# Fitting a nanobody to the filamentation protein Fic

A phenylalanine sits on a helix of the bacterial cell filamentation protein Fic, an aromatic ring in a largely polar and charged neighborhood. That helix, with nearby loops and strands, forms the site our 114-residue nanobody faces. All structures and binding effects here come from computation, so none should be taken as a laboratory result.

Target sequence: MNNSEILIYLAADGKIKIDVRLEDETVWLTQDHMAGLFGKSKKTISEHIRNIFSEREQDEQVVVRNFRTTTRHGAMPDKTQSREVQFYNLDMIISVGYRVKSHQGTQFRIWATQRLKEYIALTRTK

Starting nanobody: DVQLQESGGGLVQAGGSLRLSCAASGSSISDYDMGWWRQAPGKEREFVARIFTNGTTTLADSVKGRFTISIDSAENTLALQMNRLKPEDTAVYYCFAHDDDVYWGQGTQVTVSS

Numbering is sequential along each chain, without an antibody scheme. Edits are always to the binder, and each variant is built on and compared with the running best, initially the starting nanobody.

## 1. Positions 52 and 101

The edits are phenylalanine 52 to glutamine and aspartate 101 to arginine. In CDR2, Phe52 rests against target Arg50 and Phe53; in CDR3, Asp101 salt-bridges target Arg83. The variant is predicted to bind far more weakly and has no reliable pose. Losing ring contact and setting arginine against arginine could both hurt.

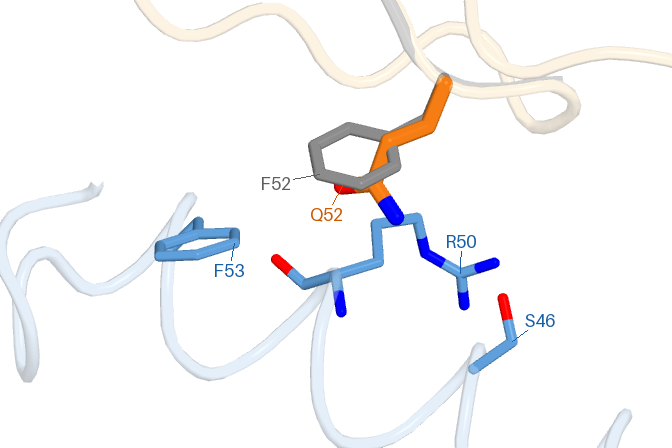
Phenylalanine 52 to glutamine overlaid on the earlier pose near target Ser46, Arg50 and Phe53, with the old side chain gray, the new orange and the target blue. Throughout, dashed lines are the polar contacts of just the one model drawn; the text goes by what most predictions agree on, which may be fewer bonds.

## 2. Positions 50 and 100

Next come arginine 50 to proline and aspartate 100 to glutamate. The binder's Arg50, in CDR2, salt-bridges target Glu60 and hydrogen-bonds to Gln86. Asp100, in CDR3, pairs with target Lys42 but lies near the like-charged Asp32. A much weaker binder is expected, with no dependable placement. Proline cannot keep the salt bridge and may distort the backbone.

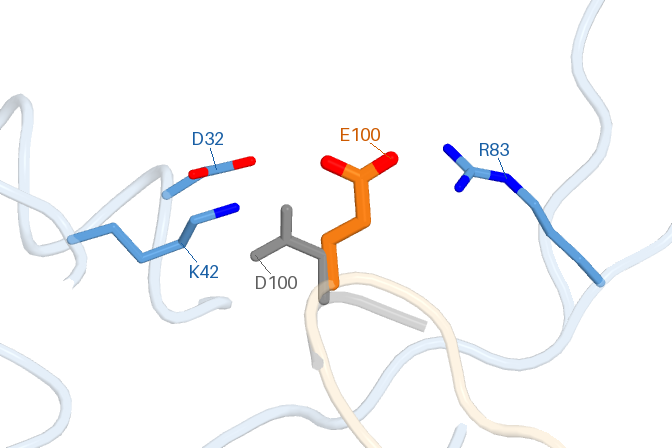
Aspartate 100 to glutamate on the earlier pose, near target Asp32, Lys42 and Arg83.

## 3. Positions 52 and 101

Phenylalanine 52 to tryptophan enlarges the ring against target Arg50 and Phe53, and aspartate 101 to glutamate lengthens the acid facing target Arg83. Predicted binding is about the same. Trp52 adds contact with target Ile49 and Glu101 keeps the bridge, but binder Thr58 loses target Phe53, perhaps offsetting any gain.

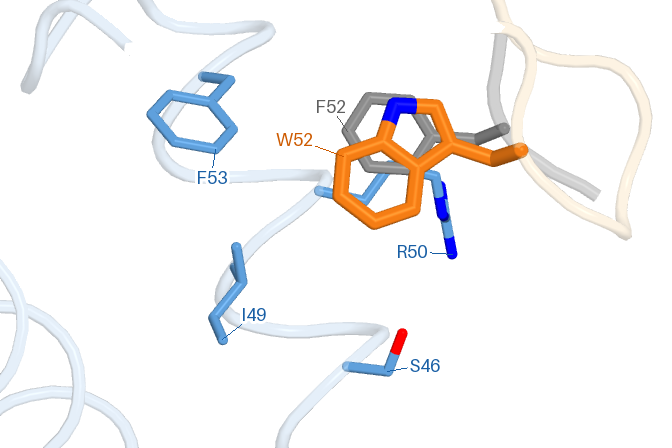
Phenylalanine 52 to tryptophan beside target Ile49, Arg50 and Phe53.

## 4. Positions 50 and 100

Arginine 50 to asparagine and aspartate 100 to leucine replace the partners of target Glu60 and Lys42. This variant is predicted to bind much more weakly. It docks uncertainly, plausibly because two salt bridges go at once.

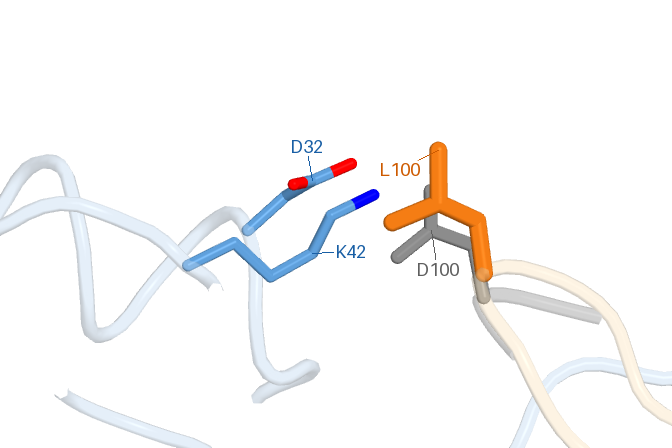
Aspartate 100 to leucine on the earlier pose, near target Asp32 and Lys42.

## 5. Positions 54 and 58

Asparagine 54 to arginine and threonine 58 to serine alter CDR2 residues touching target Arg50 and Phe53, respectively. The result is expected to be a far weaker binder, without a settled pose. Arg54 may repel the target's arginine, while serine offers the ring less surface.

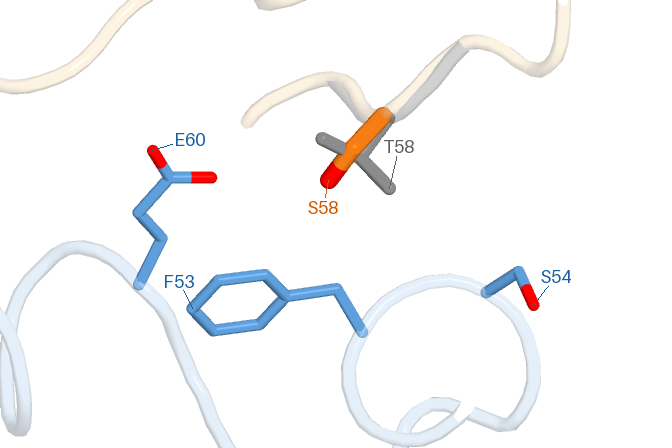
Threonine 58 to serine on the earlier pose, near target Phe53, Ser54 and Glu60.

## 6. Positions 33 and 101

This variant combines aspartate 33 to leucine, at a CDR1 position lacking steady target contact, with aspartate 101 to tryptophan, opposite target Arg83. It is predicted to bind far more weakly. No convincing complex emerges, and either tryptophan's bulk or the loss of negative charge could be responsible.

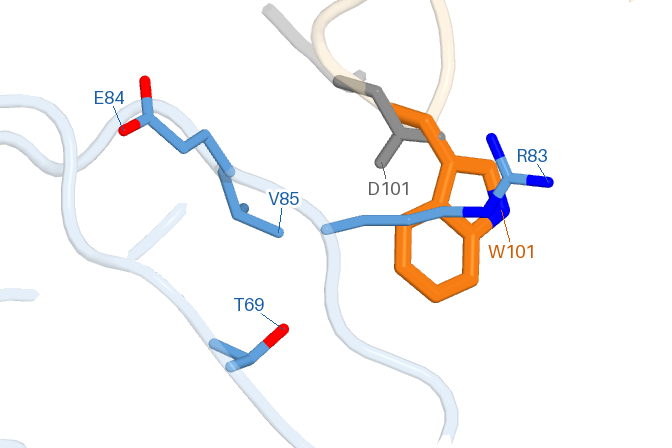
Aspartate 101 to tryptophan near target Arg83, Glu84 and Val85.

## 7. Positions 98 and 101

Histidine 98 to glutamine changes a CDR3 contact with target Gln86, and aspartate 101 to valine removes the acid paired with target Arg83. Expected binding is essentially unchanged. Both new residues touch the same partners, and binder Trp37, in the framework, gains target Val64. The Arg83 salt bridge appears dispensable here.

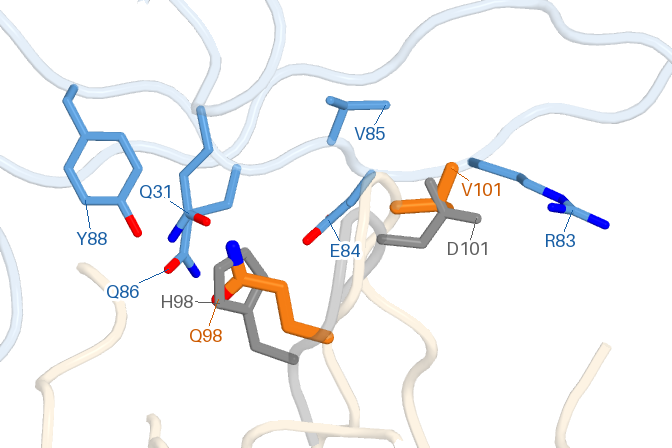
Histidine 98 to glutamine and aspartate 101 to valine near target Arg83 and Gln86.

## 8. Positions 50 and 100

Arginine 50 to tyrosine and aspartate 100 to tyrosine put rings where charges meet target Glu60 and Lys42. The prediction is a much weaker binder with no trustworthy pose. Tyrosine can hydrogen-bond, but probably replaces neither ion pair and may crowd the site.

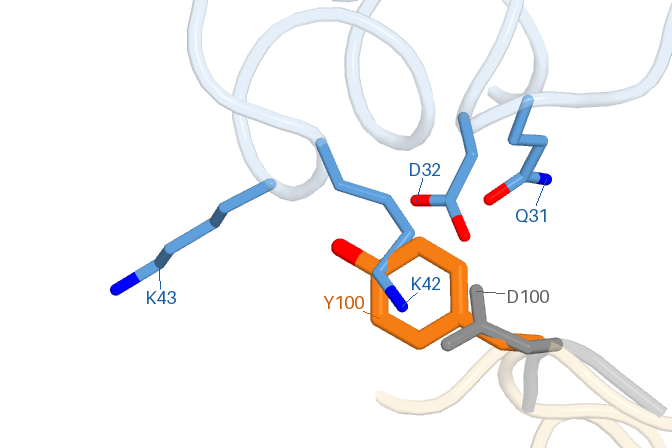
Aspartate 100 to tyrosine on the earlier pose, near target Asp32, Lys42 and Lys43.

## 9. Positions 52 and 98

Here we have phenylalanine 52 to tyrosine, against target Arg50 and Phe53, and histidine 98 to asparagine, against target Gln86. The variant is predicted to bind far more weakly, and its placement is uncertain. The contacts do not explain so large an effect from such modest edits.

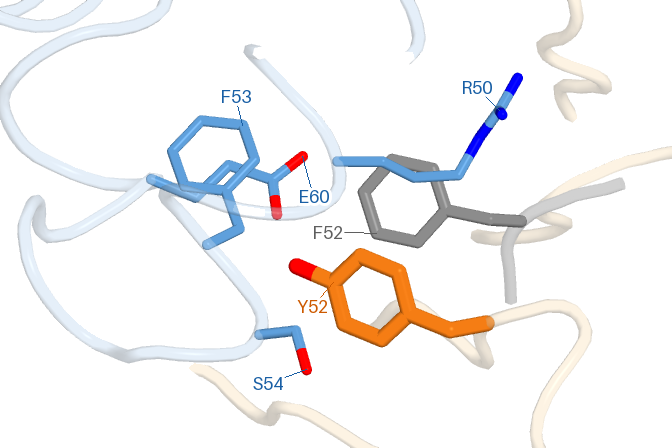
Phenylalanine 52 to tyrosine near target Arg50, Phe53 and Glu60.

## 10. Positions 52 and 100

Phenylalanine 52 to tryptophan, facing target Arg50 and Phe53, now accompanies aspartate 100 to isoleucine, facing target Lys42. A far weaker binder is expected, with no reliable pose. Since variant 3 tolerates Trp52, suspicion falls on the hydrophobic isoleucine beside a lysine.

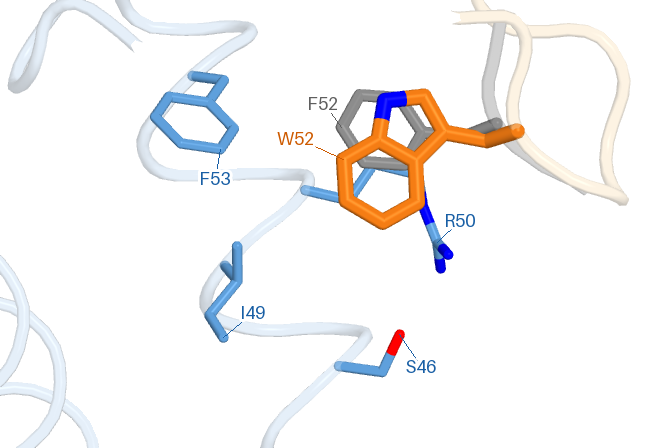
Phenylalanine 52 to tryptophan near target Ile49, Arg50 and Phe53.

## 11. Positions 98 and 100

Histidine 98 to glutamine revisits the contact with target Gln86, while aspartate 100 to threonine removes the charge near target Lys42 and Asp32. This variant is predicted to bind more tightly and becomes the running best, carrying both edits forward.

The pose shifts. Thr100 rests against target Lys42, and Gln98 only grazes target Gln31, Gln86 and Tyr88. Binder Trp37 and Phe52 gain target Val64 and Ser54, and binder Thr57 makes a backbone hydrogen bond with target Arg56. The binder's Arg50 loses target Gln86 but keeps its Glu60 bridge, and binder Asp101 now pairs with target Lys42. Relieving repulsion from target Asp32 may help, though neither edit is tested alone.

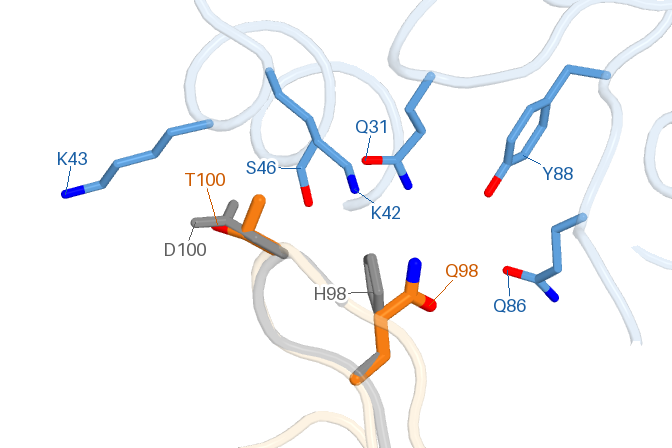
Aspartate 100 to threonine and histidine 98 to glutamine, with the old binder overlaid on the new pose, near target Gln31, Lys42 and Gln86.

## 12. Positions 99 and 101

The edits are aspartate 99 to arginine and aspartate 101 to asparagine. Asp99 makes a backbone hydrogen bond with target Ser46, and Asp101 bridges target Lys42. The variant is expected to be a weaker binder. Arg99 merely brushes Ser46, and Asn101 offers Lys42 only a hydrogen bond. A more positive CDR3 probably suits this basic patch less well.

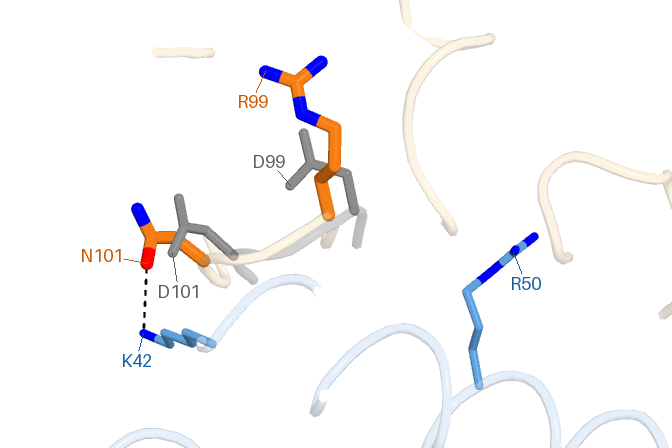
Aspartate 99 to arginine and aspartate 101 to asparagine near target Lys42 and Arg50.

## 13. Positions 52 and 53

Phenylalanine 52 to leucine alters the contact with target Phe53 and Ser54, and threonine 53 to asparagine changes a binder residue skimming target Arg50. The pair is predicted to bind much more weakly. With no dependable pose, the cause is unclear, though CDR2 may change shape.

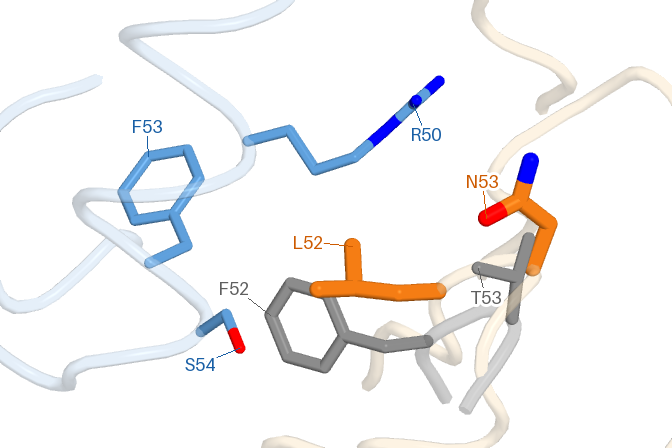
Phenylalanine 52 to leucine and threonine 53 to asparagine near target Arg50, Phe53 and Ser54.

## 14. Positions 50 and 100

Arginine 50 to lysine keeps the charge facing target Glu60, and threonine 100 to glutamine lengthens the residue against target Lys42. Expect a far weaker binder, lacking a settled pose. Lysine may miss arginine's reach and paired hydrogen bonds, or glutamine may fit poorly.

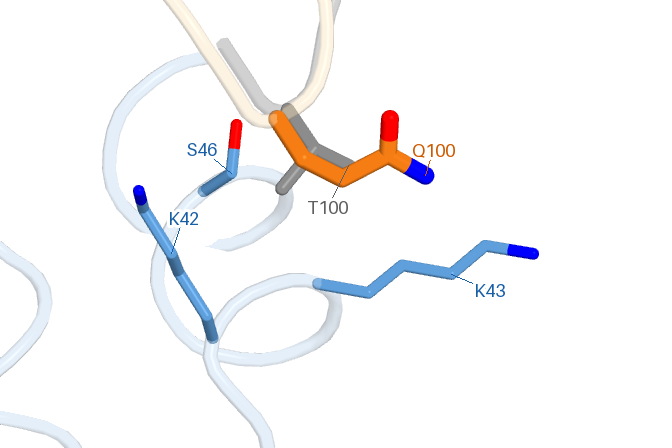
Threonine 100 to glutamine near target Lys42, Lys43 and Ser46.

## 15. Positions 52 and 101

Phenylalanine 52 to leucine, against target Phe53 and Ser54, is paired with aspartate 101 to tyrosine, opposite target Lys42. This is predicted to bind far more weakly and docks uncertainly. The lost salt bridge is a plausible cause, but Leu52 also appears in variant 13.

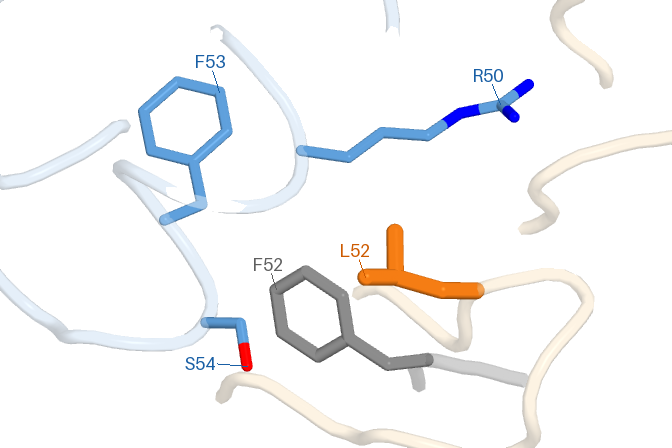
Phenylalanine 52 to leucine near target Arg50, Phe53 and Ser54.

## 16. Positions 100 and 101

Threonine 100 to aspartate and aspartate 101 to glycine move the acid back one position, changing two contacts with target Lys42. A weaker binder is expected. Asp100 touches target Lys43 without a salt bridge, and Gly101 holds no steady contact, suggesting that the acid's exact position matters.

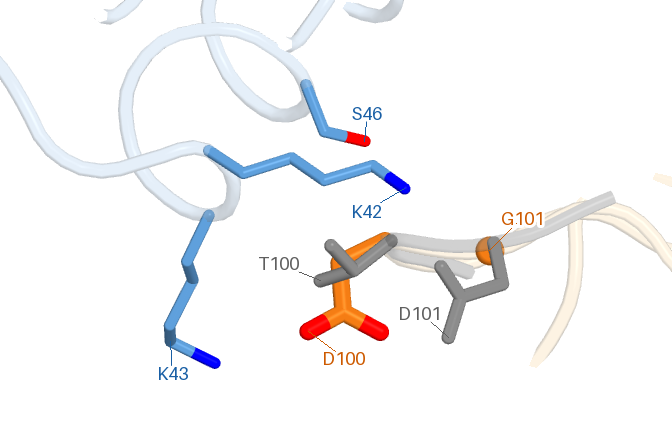
Threonine 100 to aspartate and aspartate 101 to glycine near target Lys42, Lys43 and Ser46.

## 17. Positions 33 and 100

Aspartate 33 to asparagine neutralizes a residue now touching the target's Arg50, and threonine 100 to aspartate puts an acid by target Lys42. The variant is predicted to bind much more weakly, with no convincing pose. Variant 16 also carries Asp100 and suffers less, hinting that the charge on Asp33 matters.

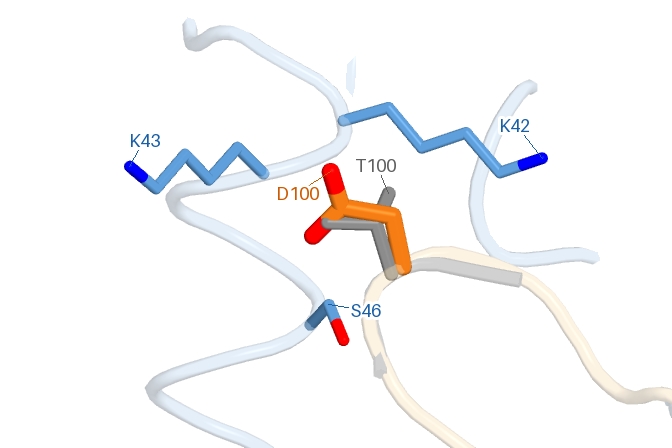
Threonine 100 to aspartate on the earlier pose, near target Lys42, Lys43 and Ser46.

## 18. Positions 52 and 58

Phenylalanine 52 to serine removes the ring against target Phe53 and Ser54, and threonine 58 to isoleucine changes a residue now touching target Arg56. This is expected to be a stronger binder, and both edits enter the running best.

Ile58 takes over contact with target Phe53, while Ser52 stays against target Ser54. Binder Asp31, Trp37 and Glu44 gain target Arg50, Arg65 and Phe67, respectively, though binder Asp61 loses a hydrogen bond to target Gln61. Perhaps serine makes room while isoleucine covers the ring, but the credit belongs to the pair.

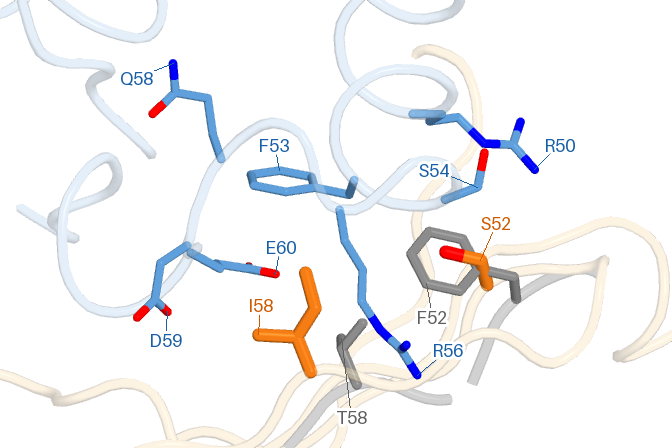
Threonine 58 to isoleucine and phenylalanine 52 to serine near target Phe53, Ser54 and Arg56.

## 19. Positions 54 and 101

Asparagine 54 to arginine changes a residue grazing target Ser54, and aspartate 101 to phenylalanine removes the partner of target Lys42. The variant is predicted to bind far more weakly, without a reliable pose. Both edits make the binder more positive, which likely disfavors this basic helix.

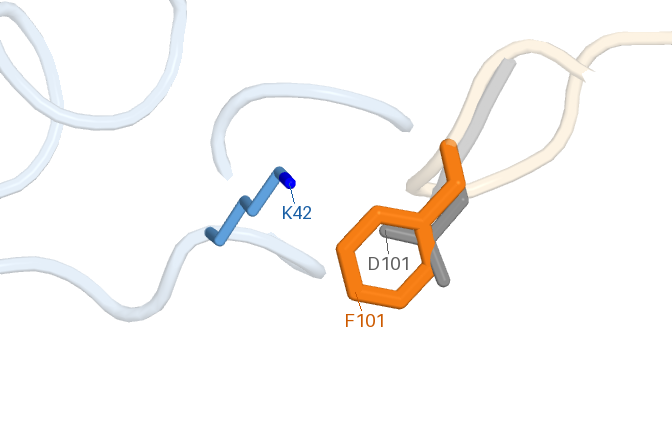
Aspartate 101 to phenylalanine on the earlier pose, near target Lys42.

## What this target wants

The overall best is variant 18, carrying Ser52, Ile58, Gln98 and Thr100. It is predicted to bind far more tightly than the start, with moderate confidence in the modelled interface.

Final nanobody: DVQLQESGGGLVQAGGSLRLSCAASGSSISDYDMGWWRQAPGKEREFVARISTNGTTILADSVKGRFTISIDSAENTLALQMNRLKPEDTAVYYCFAQDTDVYWGQGTQVTVSS

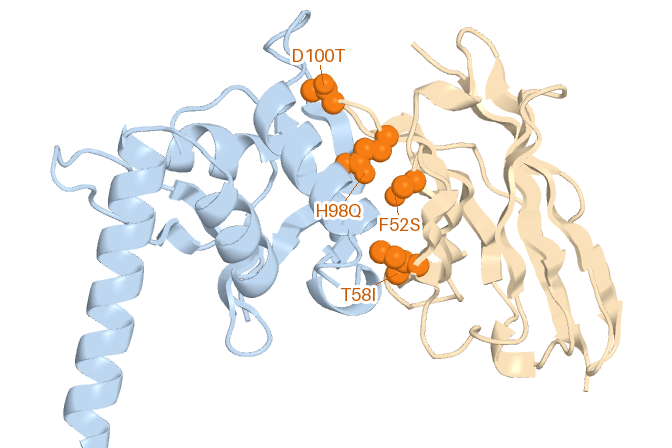
The final complex, with the target pale blue, the binder pale orange and side chains that differ from the start as orange spheres.

The predictions favor three charge pairs: binder Arg50 with target Glu60, binder Asp33 with target Arg50, and binder Asp101 with target Lys42. They favor a small, neutral, polar residue at binder position 100, beside target Lys42 and Lys43, and hydrophobic cover for target Phe53, supplied by Ile58 alongside a small Ser52. The binder's unedited framework also contributes, with Trp37 against target Val64, Arg65 and Asn66, and Phe47 against target Glu60 and Gln61.

Since every edit comes paired, the warnings are inferences. The predictions argue against replacing the binder's Arg50, putting long or hydrophobic side chains at 100 or aromatics at 101, and adding arginines that face the target's basic surface.